# Reshaping a minibinder against 2-dehydropantoate 2-reductase

A lone tryptophan, flanked by isoleucines and basic residues, marks a largely helical site on 2-dehydropantoate 2-reductase from Pseudomonadota. An 88-residue minibinder against this site was mutated stepwise, each mutant being made from, and compared with, the best design so far. All structures and binding effects here were predicted by computation, and none was measured.

Target sequence: MAQALRDGGLEVEATPDIRQAIWFKLWGNMTTNPVSALTGATADRIFDDPLVNAFCLRAMAEASAIGARIDCPIAQSGEERQAVGRKLGAFKTSMLQDVEAGRPIELDALVTAVHEIGAKLGLPTPNIDALLGLTRLMAGTRGLLPAATGR

Starting binder: SLNLNFDKVVEEVYEVVDHPDVDPDLAKEVKRIVRESKTAREFLRSLSPEVYAQFTQALLEQMPPYGEKALLILAVLEQEVEILERNQ

The predicted pose of the binder on its target:
């Protein structure tokens, strides 16, 4: 929108839709990354397990409800998103790769952020809570939590 | 709000503005401000509206798959949610 208006001879300050882009990215990645880190499974195995798949879809629905409250509507269903991800086949997520390499994992930028925003808005997130708790405990017992550095 | 590793945030800011598509004048201004800042929140709030819009547009255009620039992305999200809450 802003770029097209510049062609009319007036400069309009670009206002990027960064919030929506970030939320869509979190929504699409917040389940497969930590679930793969917990289980060692590639993405296709996660989508094919009926209980794990149902859990992921419930967590994604919670994140979609949060997105609607912060003006970040998600038009795609969780099922549609998983179908896109399934085309990648036996894909190892970045978080699983970090676990396998013994590198710290970035839960705060993914699952914790969604959990905290949901809590602030008073929205129920039982599936996100379970995902965060399990993944954080696994990371803690394996020494994979980043060190906190205050500034 | 989350307590972020600011040294890592600074690295991620440099990754954004060192990208060859980024205007050198924007990169110079953003680097000056991040070096003067002590937290990600202070950094983002110190950007003028025009510089903030240009910086976040650059971040959006470079939006990687999961894992890259994760702390900066989180800091930007936190600021965007706070802006939204103040306007409601």
């Amino acid at each position: 929108m802003a770029q097209a208006l510049r062609d009319g001879g007036l400069e309009v300050e670009a206002t990027p839709d960064i919030r929506q882009a970030i939320w869509f990215k979190l929504w699409g990645n917040m389940t497969t990354n930590p679930v793969s880190a917990l289980t060692g499974a590639t993405a296709d195995r996660i989508f094919d397990d009926p209980l794990v798949n149902a859990f992921c879809l419930r967590a994604m629905a919670e994140a979609s409800a949060i997105g609607a409250r912060i003006d970040c509507p998600i038009a795609q269903s969780g099922e549609e998103r998983q179908a896109v991800g399934r085309k990648l086949g036996a894909f190892k997520t970045s978080m699983l790769q970090d676990v396998e390499a013994g590198r710290p994992i970035e839960l705060d930028a993914l699952v914790t952020a969604v959990h905290e925003i949901g809590a602030k808005l008073g929205l129920p997130t039982p599936n996100i809570d379970a995902l965060l708790g399990l993944t954080r405990l696994m990371a803690g017992t394996r020494g994979l939590l980043p060190a906190a550095t205050g500034r | 709000s989350l307590n972020l590793n600011f040294d890592k945030v600074v690295e991620e800011v440099y990754e954004v503005v060192d990208h060859p598509d980024v205007d050198p004048d924007l990169a110079k201004e953003v680097k000056r401000i991040v070096r003067e800042s002590k937290t990600a929140r202070e950094f983002l709030r110190s950007l003028s509206p025009e510089v903030y819009a240009q910086f976040t547009q650059a971040l959006l255009e470079q939006m990687p798959p999961y894992g890259e620039k994760a702390l900066l992305i989180l800091a930007v999200l936190e600021q965007e949610v706070e802006i939204l809450e103040r306007n409601q």

Target residues are always identified as such, and all others belong to the binder. Initially, binder helices 4 and 5 covered target I18 and I22, L77 reached the tryptophan, target W23, and E80 formed a salt bridge with target R19. The loop between these helices and the N-terminus also made contact.

## Helices 4 and 5 and the N-terminus

The mutant A53→S/E85→K outperformed the starting design in silico, and both mutations were kept. Position 53 in helix 4 had no stable target contact before or after, while position 85 in helix 5 lost a glancing contact with target K120. These contacts did not explain the gain.

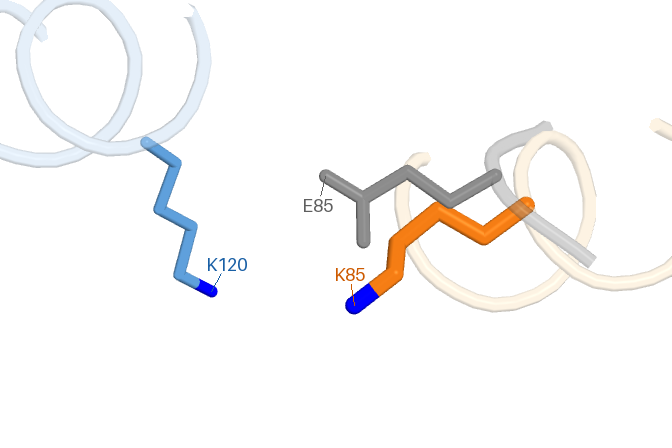
E85→K near target K120, with the old side chain gray, the new one orange and the target blue. Dashes in these pictures mark polar contacts in a single prediction; the text counts only contacts that most of the models share.

With I73→E in helix 5, predicted affinity increased, and the mutation was carried forward. Isoleucine had rested against target I22. In a shifted pose, glutamate kept that contact and added a salt bridge to target K25, probably suiting a spot where nonpolar surface borders a positive charge.

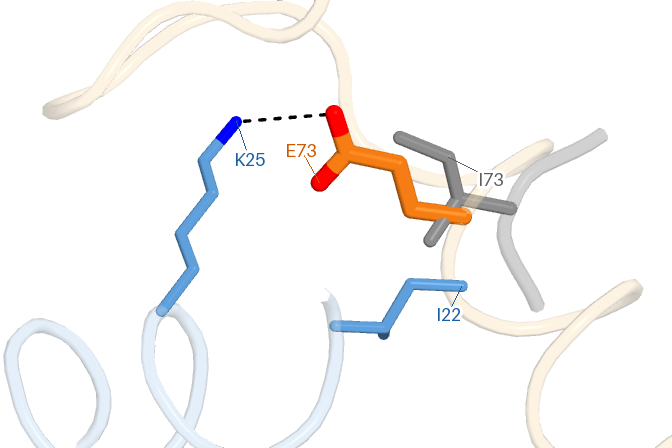
I73→E beside target I22 and K25.

L2→I/E80→Q was far inferior by the score. The pose shifted, and N-terminal residue 2 exchanged target T112 for target D108 and E116. Neutral Q80 still touched target R19 but lost the salt bridge and the contact with target I18. The missing charge was a plausible cause, although either mutation could have contributed.

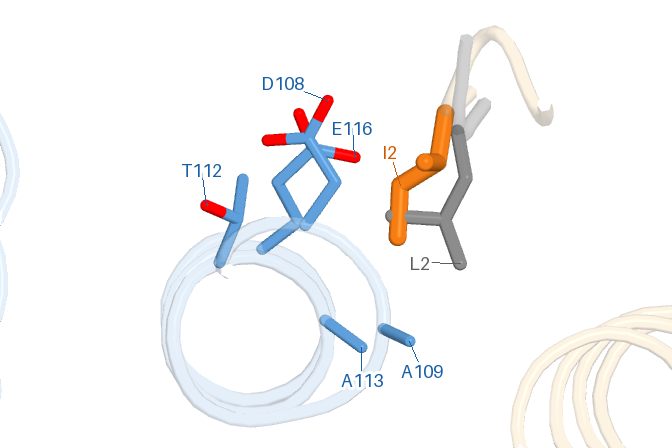
L2→I among target D108, T112, A113 and E116.

The modelled interaction became much weaker with L2→H/P64→Q. L2 had lain against target T112 and A113, and the backbone of loop residue P64 had hydrogen-bonded to target K25. The mutant could not be placed reliably, so its contacts were unknown.

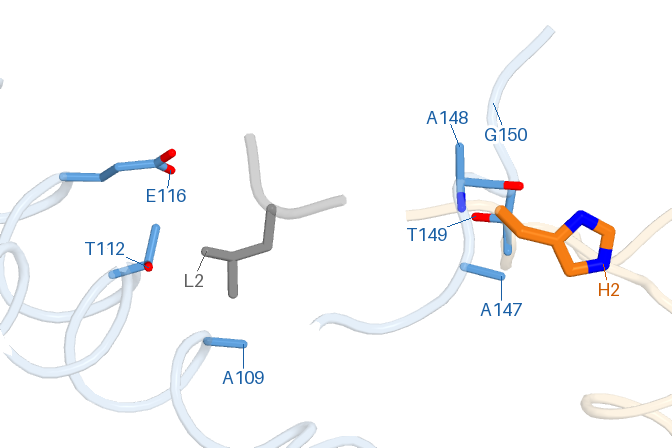
L2→H overlaid on the earlier pose, near target A109, T112 and E116.

L59→S/A70→V underperformed badly in silico and gave no dependable pose. L59 in helix 4 had covered target I18, whereas loop residue A70 only grazed target L107. Serine may have removed useful nonpolar surface, or valine may have crowded the loop.

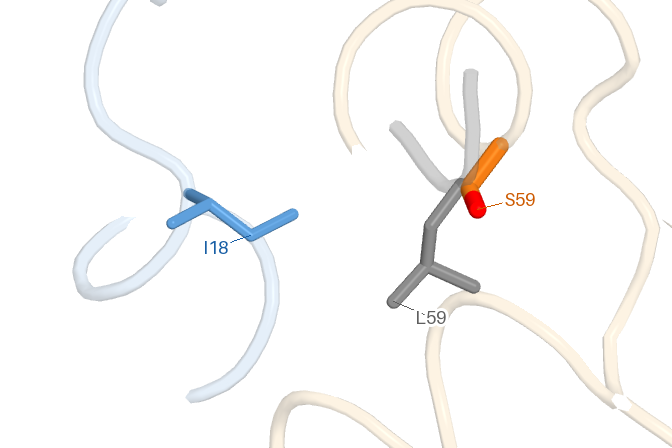
L59→S overlaid on the earlier pose, beside target I18.

## The connecting loop and its flanking helices

Predicted affinity decreased sharply for P65→S/G67→S. In the loop, P65 had only brushed target G8, K25 and N29, and G67 had brushed target S94. No reliable pose emerged. Because proline restricts a backbone and glycine permits unusual turns, the cost may have come from altered loop shape.

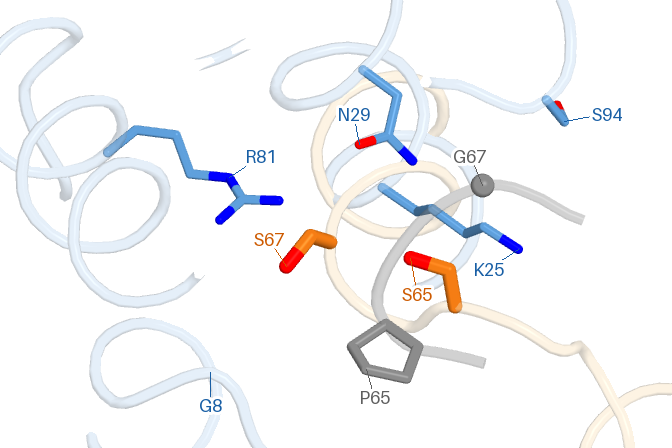
P65→S/G67→S overlaid on the earlier pose, near target K25, N29 and S94.

Q57→M/L60→F, both in helix 4, was also far inferior by the score. Q57 had made no lasting contact, while L60 had leaned on target I18. A rigid ring might have fitted poorly there, but the mutant's placement was too uncertain to tell.

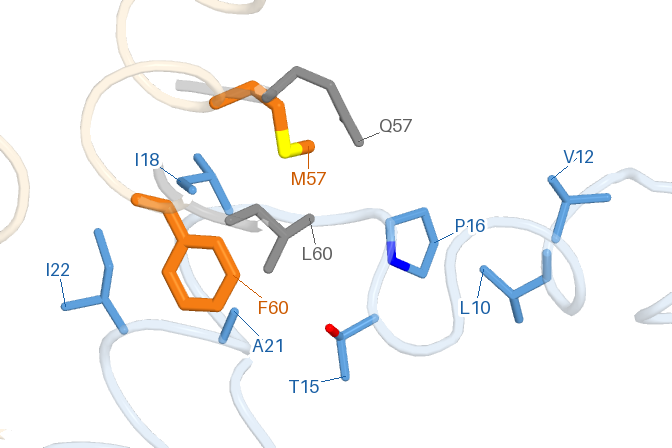
Q57→M/L60→F near target P16, I18, A21 and I22.

Y66→T/E73→D made the modelled interaction much weaker. Loop residue Y66 had touched target L88 and hydrogen-bonded to target R81, and in the shifted pose threonine held neither. D73 still met target I22 but lost the salt bridge to target K25. Both side chains had become shorter, so lost reach at either could have been responsible.

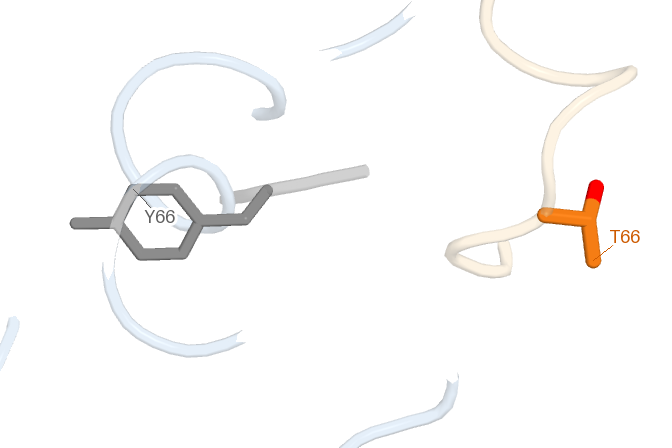
Y66→T with the old binder overlaid on the new pose and no target residue close enough to draw.

For L77→I/E80→M in helix 5, predicted affinity decreased steeply, and the pose was unresolved. L77 had nestled among target I22, W23 and I117, and E80 had paired with target R19. Altered branching and lost charge were both possible causes.

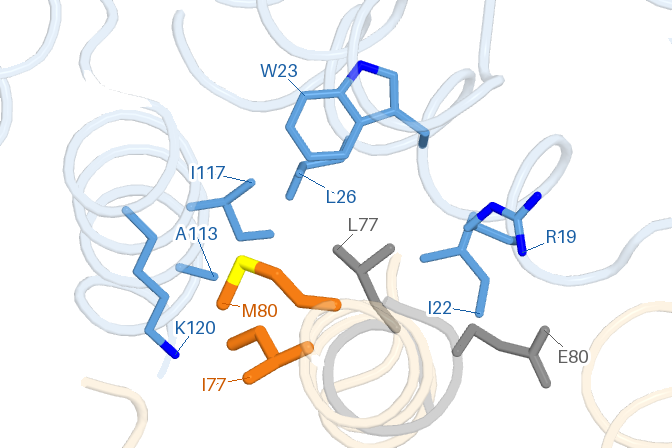
L77→I/E80→M overlaid on the earlier pose, near target R19, I22, W23 and I117.

The single loop mutation K69→M underperformed by a wide margin in silico. Lysine had held no steady contact, and the mutant had no trustworthy pose, so the contacts offered no explanation.

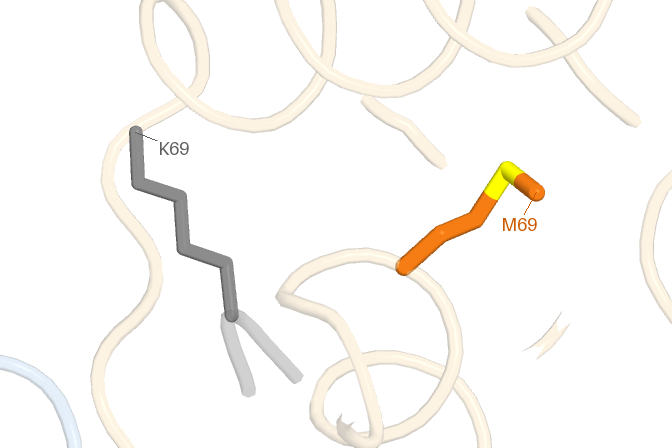
K69→M overlaid on the earlier pose, with no target residue close enough to draw.

E80→L alone was far inferior by the score. Leucine touched target R19 but could not pair with its charge, and it lost target I18. As the pose shifted, L59 also left target I18 and L77 left target I117. Together with the glutamine and methionine mutants, this suggested a preference for an acid at position 80.

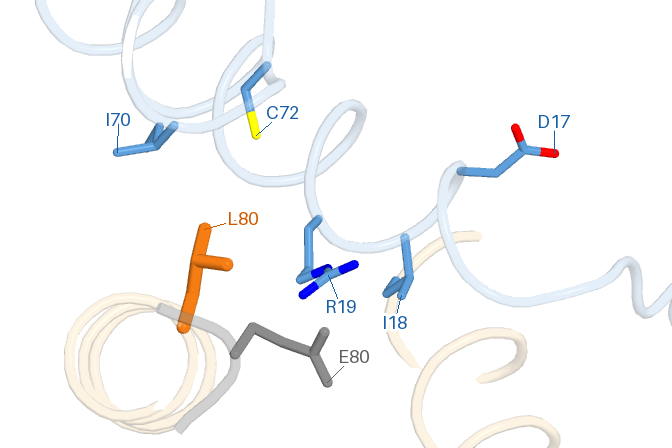
E80→L near target I18, R19 and I70.

With P64→D, the modelled interaction got stronger, giving a new best design so far. The pose shifted, and the backbone hydrogen bond to target K25 gave way to a faint contact. Aspartate may have relaxed the loop or complemented the nearby lysine, but no new contact accounted for the gain.

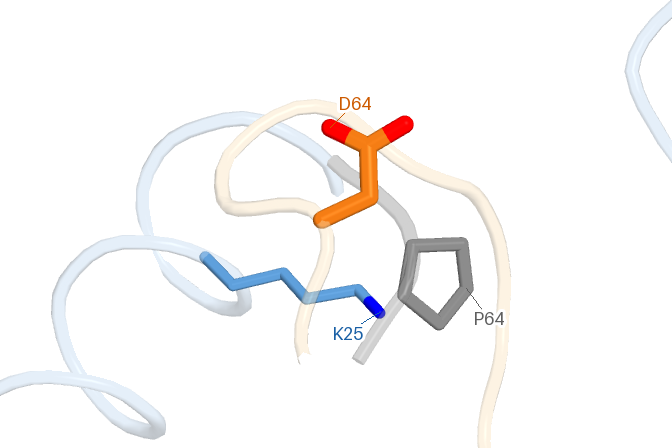
P64→D beside target K25.

## Along helix 5 and the neighbouring loops

K69→M/L84→W increased predicted affinity, and both mutations were kept. Unlike the lysine, M69 settled against target K25, L26, N29 and L110. In helix 5, L84 had met only target I70, whereas the larger tryptophan added target R19, R69 and L121 and a hydrogen bond to target D71. E80 lost its salt bridge, so that bond was apparently dispensable here. Since K69→M had fared badly alone, its new fit probably depended on D64, W84 or both.

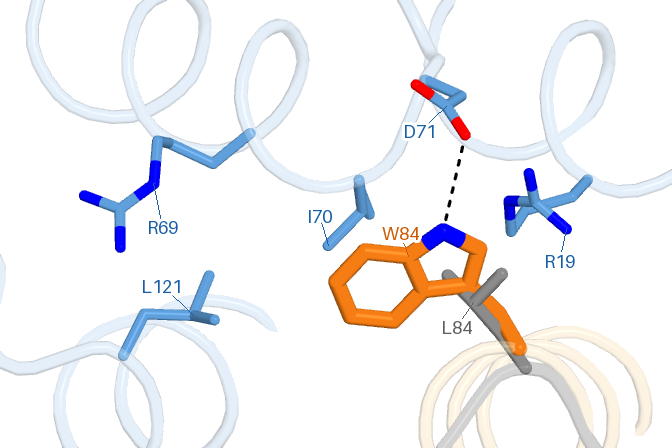
L84→W among target R19, R69, I70, D71 and L121.

M69→E/V76→Y underperformed heavily in silico. In a shifted pose, glutamate lost all of methionine's packing, while residue 76 in helix 5 left target I22 and merely skimmed target A113. A charge probably suited target L26 and L110 poorly, though tyrosine's bulk could also have been at fault.

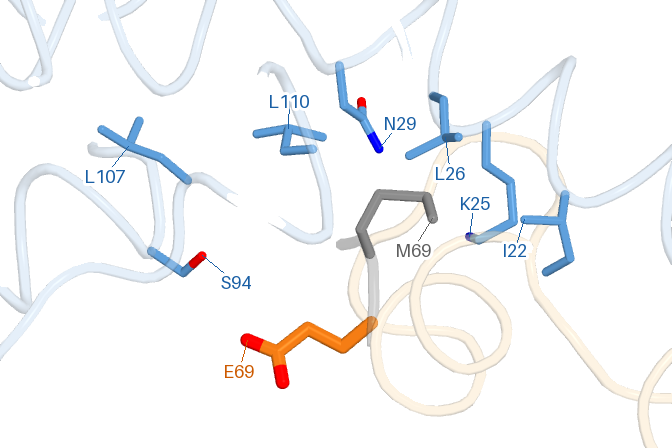
M69→E near target K25, L26, N29 and L110.

Q79→R/K85→E, both in helix 5, was superior by the score and became the best design so far. Position 79 had no stable contact in either form. The restored E85 formed a salt bridge with target K120, where lysine had offered a like charge, and E68 gained contacts with target F91 and T93. Neither mutation could be credited alone.

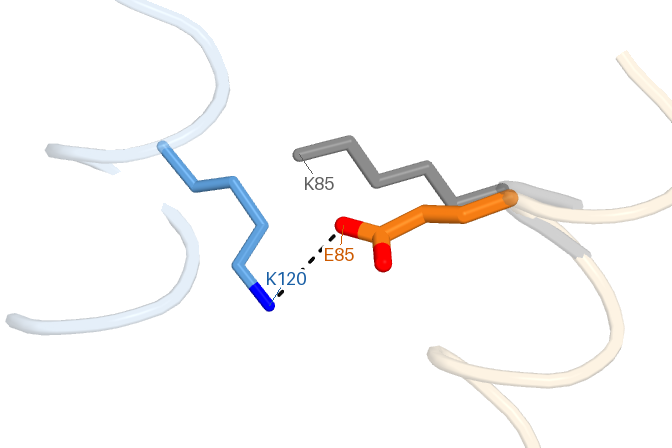
K85→E beside target K120.

E85→A left predicted affinity essentially unchanged and was not adopted. Alanine gave up both the packing and the salt bridge with target K120. That pair therefore seemed to contribute little, as is common for salt bridges exposed to water.

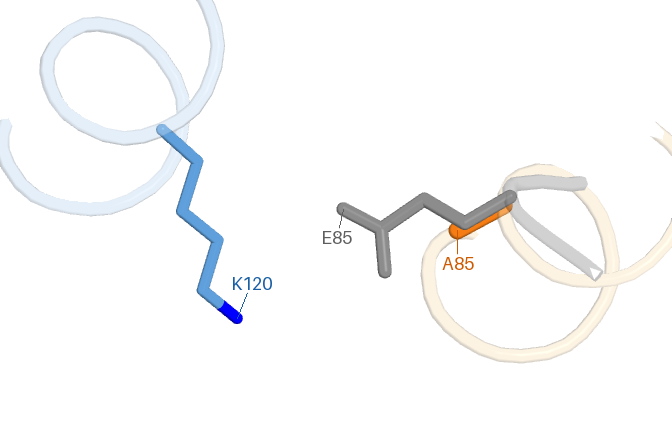
E85→A beside target K120.

The modelled interaction got weaker with M63→N/V81→L. In the loop, asparagine hydrogen-bonded to target K25 but surrendered methionine's contacts with target A21 and I22. In helix 5, L81 kept target I117 and added target I70. Elsewhere, N5 lost its hydrogen bond to target E106, and E68 left target F91 and T93. The losses apparently outweighed the additions.

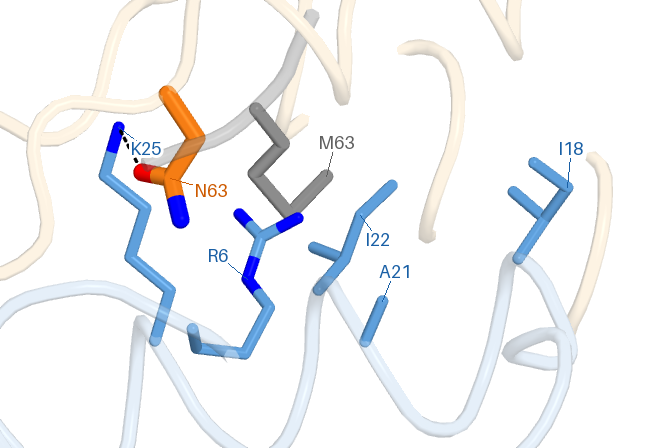
M63→N near target A21, I22 and K25.

L2→A/L77→I was inferior by the score. Residue 2 moved from target T112 and A113 to target D108. I77 kept target I22 and W23 but traded target I117 for target R19, and N5 again lost its hydrogen bond. Leucine may have fitted better at either position, but neither was ever mutated alone.

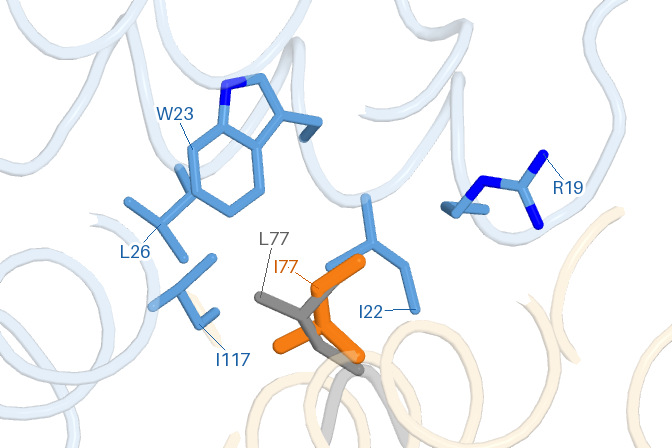
L77→I among target R19, I22, W23 and I117.

## The interface as a whole

The best design overall carried A53→S/P64→D/K69→M/I73→E/Q79→R/L84→W, with position 85 back at glutamate. It far outperformed the starting design in silico, and its interface was predicted with confidence.

Final binder: SLNLNFDKVVEEVYEVVDHPDVDPDLAKEVKRIVRESKTAREFLRSLSPEVYSQFTQALLEQMDPYGEMALLELAVLEREVEIWERNQ

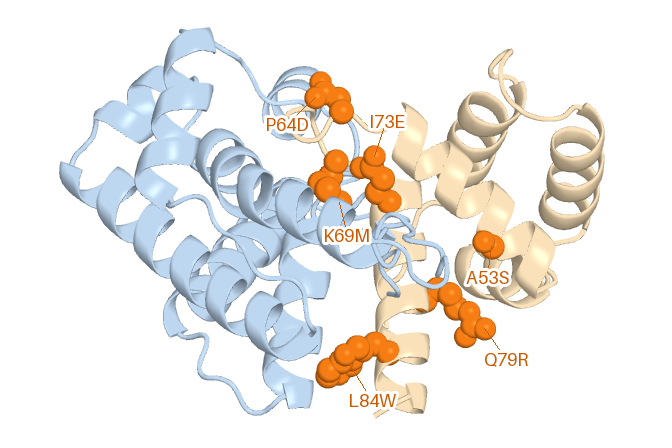
The final complex, with the target pale blue, the binder pale orange and side chains that differ from the start as orange spheres.

The predictions favored a binder that covered target I18, I22, W23 and I117 with aliphatic or methionine side chains, here L59, L60, M63, V76, L77 and V81. Beside this patch, they favored glutamate at 73, long enough to reach target K25, and at 80, next to target R19. Both preferences were supported by single mutations, as was aspartate at 64. With D64 present, they also favored the combination of flexible, nonpolar M69 near target L26 and L110 and large, hydrogen-bonding W84 near target I70 and D71. The charge pair with target K120 appeared optional.

The clearest change to avoid was removing the acid at 80. Paired mutations argued less directly against shortening Y66 or E73, replacing P65 or G67, exchanging L2 or L77, putting aromatic rings at 60 or 76, and placing polar side chains at 59, 63 or 69 where nonpolar ones already lay against the target.